An exposed β-strand poses a double problem for a binder: its backbone offers hydrogen bonds with strict geometry, while the side chains around it mix polar and nonpolar groups. Such a strand, with a neighbouring helix and loops, forms the site considered here on the UPF0735 ACT domain-containing protein JOC47_000836 from Halobacteroidaceae. All structures and outcomes below are computed predictions, and none is an experimental measurement.

Target sequence: MEEKFYIVSEEILSEAMKKTVEAKELLNNGVENQVKEAVERVGLSRSTYYKYKDYIFLFSDEQREELVTLSLLAIDKSGVLSQVLGEIAQDKGNILTINQDLPLEDVAHVTLTIEINDLVITLEQLIDNLASIEGIRNVEIIMQSFKK

Starting minibinder, 94 residues: GAERERLRRDARRASRVILAEEGLPPDTPLDVTVEDGVLTIRVPDFDVLLALFDEGRALRALVLDRRRYPRLRAVVIRTADGERQAQWYRDPDR

The two are predicted to dock like this:
Amino acid sequence: MEEKFYIVSEEILSEAMKKTVEAKELLNNGVENQVKEAVERVGLSRSTYYKYKDYIFLFSDEQREELVTLSLLAIDKSGVLSQVLGEIAQDKGNILTINQDLPLEDVAHVTLTIEINDLVITLEQLIDNLASIEGIRNVEIIMQSFKK
Amino acid sequence: GAERERLRRDARRASRVILAEEGLPPDTPLDVTVEDGVLTIRVPDFDVLLALFDEGRALRALVLDRRRYPRLRAVVIRTADGERQAQWYRDPDR
């Protein structure tokens, strides 16, 4: 059977489980070099540590998904979408999908899915830059997800 | 049928016009298929995809022409490696 893992809020975990993660973090970042000292620091028994250590993991922002889906409104005019795509490429976003609905009153709804792993600016700065393009409105993040 | 073949022919012709206008080779590989109301144009790379999509009013017009292509729901441009795509989609509620 393949292992199944769930992502849950720490608010529903036991103190023993949370302390196990804390002890693992102390060992991983080098604050402690021995299990004995890591578990003593957080107030956990060695036996409890080994009970949980391979089953509970911190889900951190550094492991967050590197895909973002943006929604925007673009006037239906040649060159407007090119400017959006050019700005994303210039900032090292990697465009995977482009969806454009048919225009309503000369404005088209566009949805973009972008890999942002290599983005050289913040996502917030990218959104601001896109919103400043003439003919672009309502730039919003509608989904962020993990790759794979 | 006849609609499917006409659609493929019109899409290929429009694509060739766009490629010529963008200065791309006239023999750029294009694979045009129609399945389940979706017209798919497979292109060799992302630059060709962008050229067809950004300058693609004639391709987009195919999905707008409900008289000629009543079953067409989307025009999709996809790179040969399957990694990237762009599309125009008709909202079924419209």

The binder's fourth strand pairs with the target strand, and its second and third helices meet the surrounding surface. Each candidate is made from the running best, initially this starting design.

## Candidate 1: A86M

With the running best as the baseline, A86M sharply lowers predicted affinity. The binder's Ala86, on the pairing strand, rests against target Ile98, whereas the methionine variant has no reliable binding pose. The longer side chain probably lacks room.

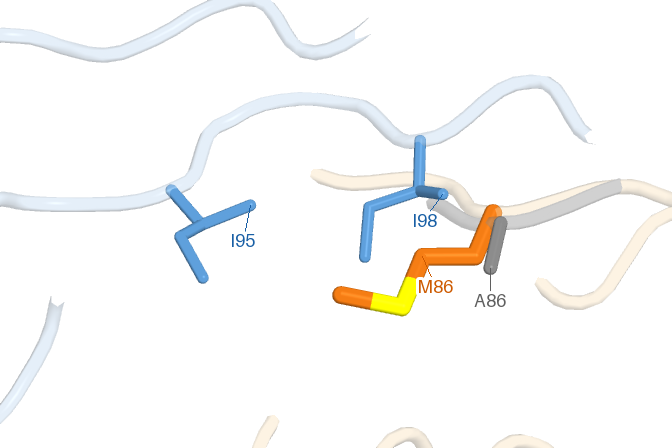
A86M beside target Ile95 and Ile98, with the old side chain gray, the new one orange and target residues blue. Throughout, dashed lines are the polar contacts of just the one model drawn; the discussion ignores those that don't recur across predictions.

## Candidate 2: A2D and R84V

The A2D/R84V variant's predicted affinity sinks below the running best. The binder's Ala2, in the first helix, makes no lasting target contact, while Arg84, on the pairing strand, hydrogen-bonds to target Asn94. The variant's placement is uncertain. Losing that bond is the likelier cause, though the edits are not separated.

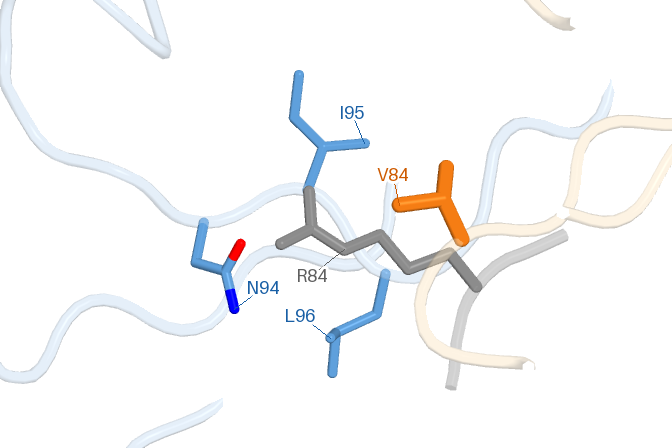
R84V with target Asn94, Ile95 and Leu96.

## Candidate 3: R84T and Q87A

Together, R84T and Q87A are predicted to hurt badly. The binder's Gln87 pairs with the backbone of target Ile98 and Gln100 and hydrogen-bonds to Asn99. Alanine removes its amide, and threonine may be too short to reach target Asn94. Either could explain why no clear pose emerges.

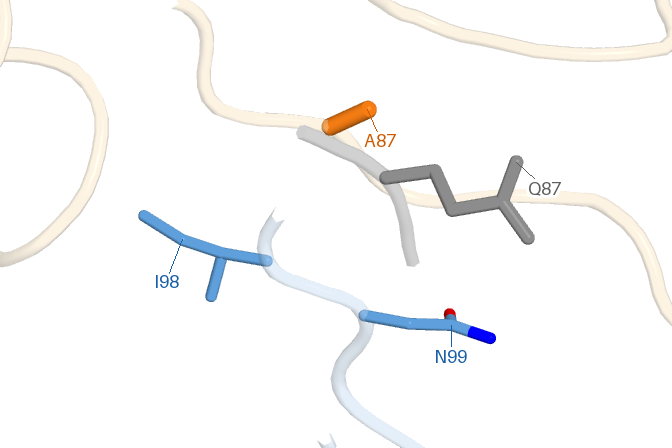
Q87A with target Ile98 and Asn99.

## Candidate 4: F53N

In the F53N variant, modelled recognition of the target is poorer. Phe53, in the binder's second helix, lies against target Leu81 and Ile98. A small polar amide presumably covers this hydrocarbon patch poorly, and the pose becomes uncertain.

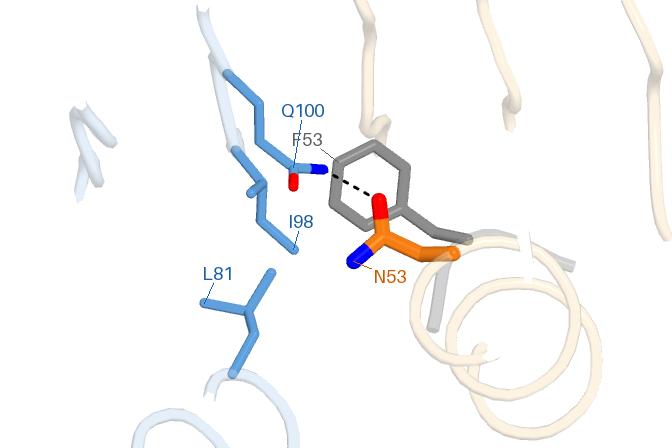
F53N with target Leu81, Ile98 and Gln100.

## Candidate 5: R84Y and R94D

The R84Y/R94D variant is predicted to perform far worse than the running best. The binder gives up both the arginine that bonds to target Asn94 and its terminal Arg94, which only grazes target Leu102 and Pro103. With no dependable pose, neither edit can be singled out.

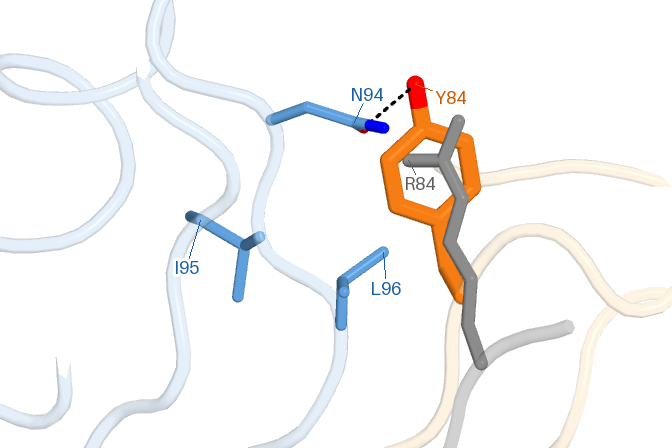
R84Y with target Asn94, Ile95 and Leu96.

## Candidate 6: A86D

The binder is modified through A86D, and its computed affinity falls steeply. A carboxylate replaces the methyl group that touches target Ile98, and the complex is poorly defined. Burying charge is costly, but since methionine also fails, limited space is the simpler inference.

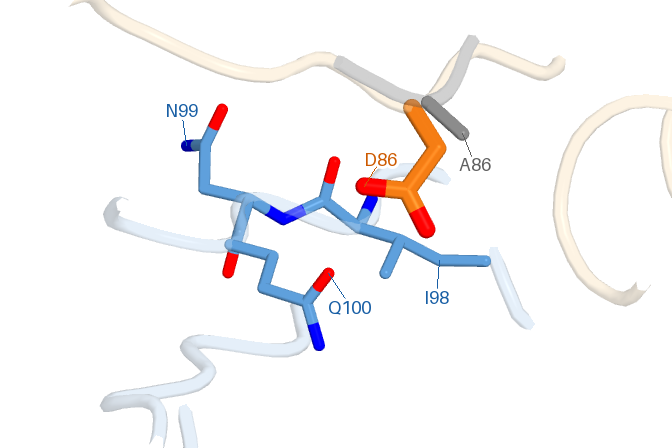
A86D laid onto the earlier design's pose, with target Ile98, Asn99 and Gln100.

## Candidate 7: R90W and R94M

Relative to the running best, R90W with R94M raises predicted affinity. On the binder's pairing strand, Arg90 touches target Leu102, whereas Trp90 also covers Pro103. Binder Met94 turns a glancing contact into packing against that proline, and binder Trp88 gains contact with Leu102. Nonpolar side chains plausibly suit this patch better than charged ones, although the credit cannot be divided. Both edits are carried forward.

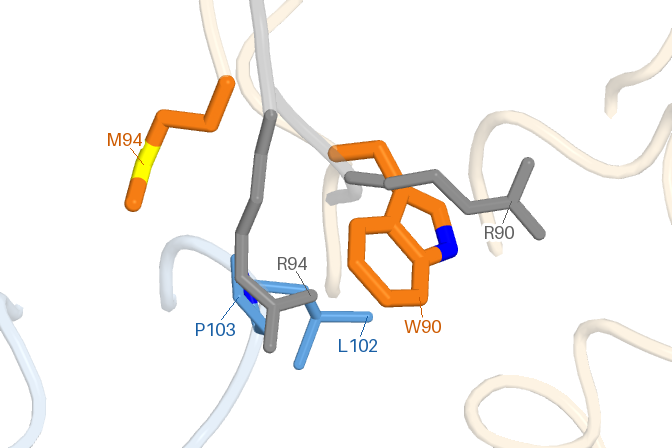
R90W and R94M with target Leu102 and Pro103.

## Candidate 8: F46D

The F46D variant's expected affinity drops far below the running best. Phe46, in the binder's second helix, covers target Ile95, and with aspartate no trustworthy pose remains. The edit probably trades hydrophobic packing for a charge that prefers water.

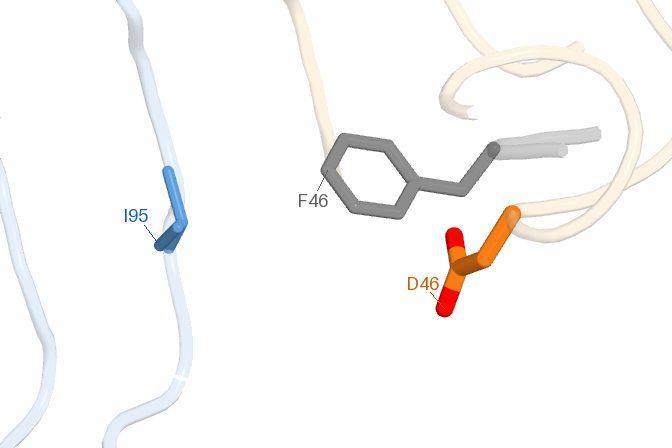
F46D with target Ile95.

## Candidate 9: R84V and W88V

In the prediction, R84V with W88V hurts greatly. The binder's Trp88 hydrogen-bonds to target Gln100 and lies against both it and Leu102. Valine has neither the indole's donor nor its breadth, but Arg84 is also lost, so the unresolved pose cannot be blamed on position 88 alone.

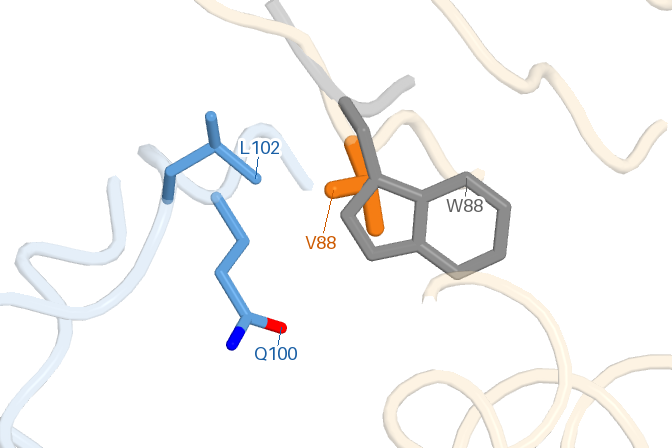
W88V with target Gln100 and Leu102.

## Candidate 10: R84L

In the R84L variant, predicted recognition is much poorer. This edit isolates binder position 84 and is enough to leave the pose in doubt. Leucine offers hydrocarbon but no side-chain hydrogen bond to target Asn94, which suggests that arginine's polar tip matters.

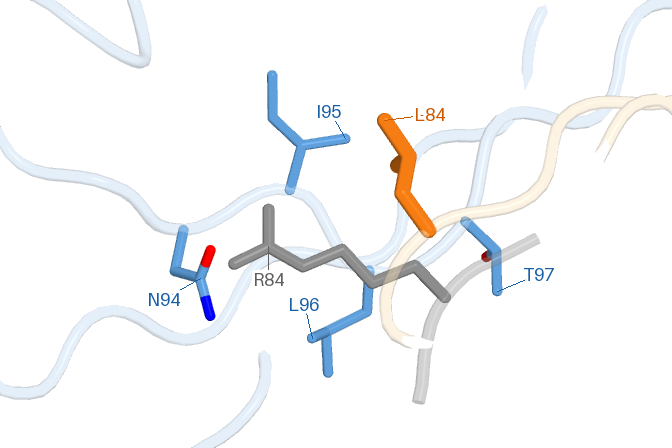
R84L with target Asn94, Ile95, Leu96 and Thr97.

## Candidate 11: R84W and W90Y

Against the target, the modelled R84W/W90Y variant performs far worse than the running best. The binder loses Arg84, and the ring that covers target Leu102 and Pro103 shrinks. No convincing complex forms. The arginine's loss could suffice, so tyrosine's effect remains unknown.

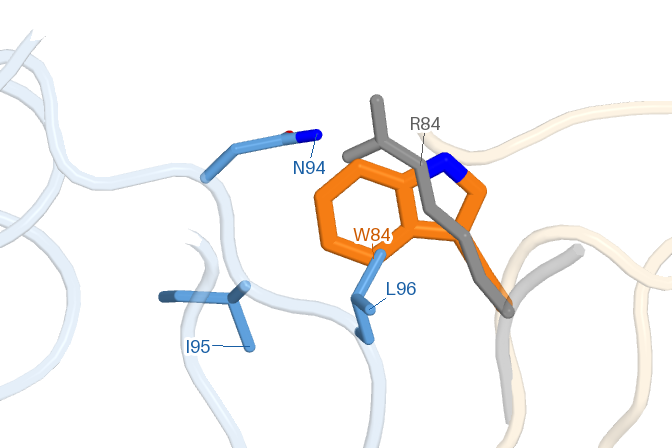
R84W laid onto the earlier design's pose, with target Asn94, Ile95 and Leu96.

## Candidate 12: D54Y and E83W

The binder receives D54Y and E83W, and its predicted affinity falls sharply. Its Asp54, in the second helix, hydrogen-bonds to target Ser82, while its loop residue Glu83 brushes target Leu96. Either bulky ring may be hard to accommodate, but the variant cannot be placed reliably enough to tell.

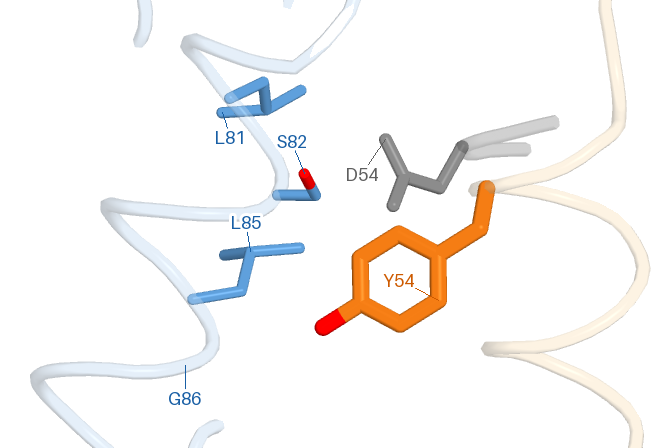
D54Y with target Leu81, Ser82, Leu85 and Gly86.

## Candidate 13: D54L

Compared with the running best, D54L raises computed affinity. The hydrogen bond to target Ser82 disappears, but leucine nestles against Leu81, Ser82 and Leu85 of the target helix. Elsewhere, binder Met94 gains target Leu104 and binder Trp90 loses Pro103. Nonpolar packing apparently outweighs the lost bond, so the preceding failure may reflect tyrosine's bulk or the accompanying E83W. D54L is carried forward.

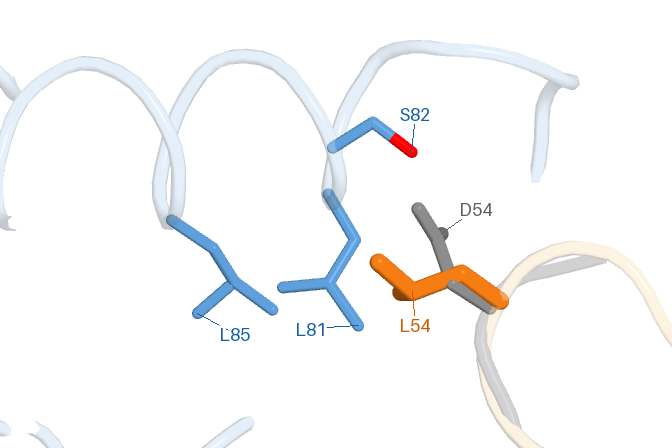
D54L with target Leu81, Ser82 and Leu85.

## Candidate 14: E83S

The E83S variant's predicted affinity stays about level with the running best. Both side chains merely skim target Leu96, consistent with a peripheral position. Binder Arg84 gains a hydrogen bond to the backbone of target Ile95 but loses its packing on Leu96, and binder Gln85 loses contact with target Thr97. The edit is not kept.

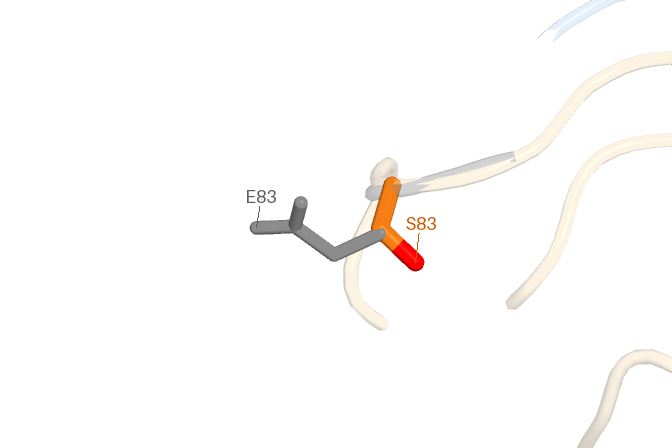
E83S, with no target residue close enough to be drawn.

## Candidate 15: L64I and Q87M

The L64I and Q87M edits seem to do little to modelled affinity. In the binder's third helix, Ile64 lacks leucine's steady contact with target Leu102. Binder Met87 preserves the backbone pairing and still touches target Asn99. Binder Arg84 gains a bond to the target's Ile95 backbone, and binder Tyr89 settles against target Gln100. Gains and losses may cancel, and neither edit is kept.

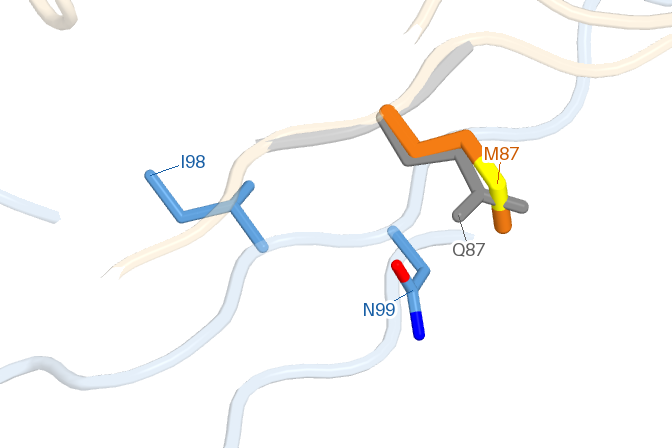
Q87M with target Ile98 and Asn99.

## Candidate 16: Y89M

In the Y89M variant, predicted recognition is better. Both residues make the same backbone hydrogen bonds with target Gln100 and Leu102, so local contacts do not explain the gain. Elsewhere, binder Arg60, Val63 and Trp90 gain contact with target Leu104, Leu102 and Pro103, respectively, while binder Met94 leaves Leu104. A subtle reseating may be responsible. The edit is kept.

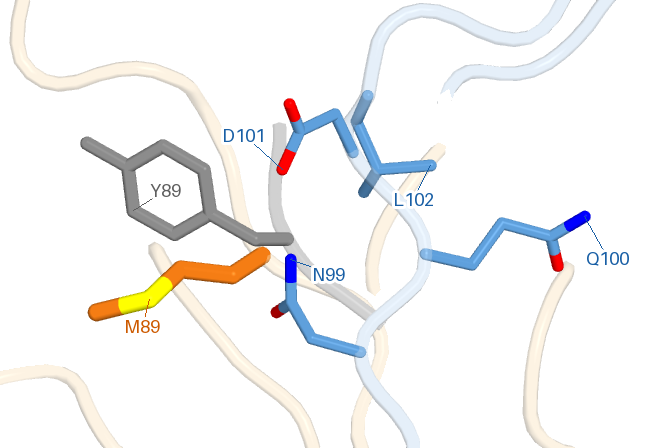
Y89M with target Asn99, Gln100, Asp101 and Leu102.

## What the predictions favor

The overall best is candidate 16, which carries D54L, Y89M, R90W and R94M. It is predicted to bind far better than the starting design, with a confidently modelled interface.

Final sequence: GAERERLRRDARRASRVILAEEGLPPDTPLDVTVEDGVLTIRVPDFDVLLALFLEGRALRALVLDRRRYPRLRAVVIRTADGERQAQWMWDPDM

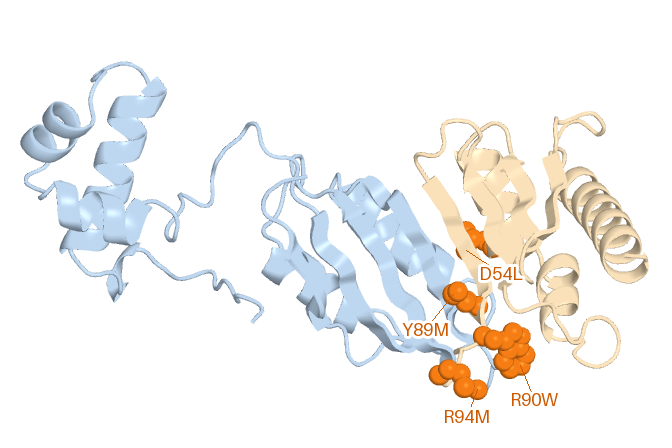
The final complex, with the target pale blue, the binder pale orange and side chains that differ from the start as orange spheres.

The predictions favor a binder strand whose positions 85, 87 and 89 pair with the target backbone from Leu96 to Leu102. Along it, they prefer arginine at 84, within reach of target Asn94, a small alanine at 86, and methionine over tyrosine at 89. Binder Trp88 and the Trp90/Met94 combination also appear useful near target Leu102, though they are tested only in paired edits and Met94 makes no steady contact in the final complex.

On the binder's second helix, the preference is nonpolar: Phe46 against target Ile95, Phe53 against Leu81 and Ile98, and Leu54 against the target helix. The third helix adds packing on target Leu102 and a salt bridge, never edited, from binder Arg60 to target Asp76. Serine at binder position 83 and the Ile64/Met87 pair are tolerated. The predictions argue against enlarging Ala86, replacing Arg84, or exchanging either interface phenylalanine for a small polar or charged residue.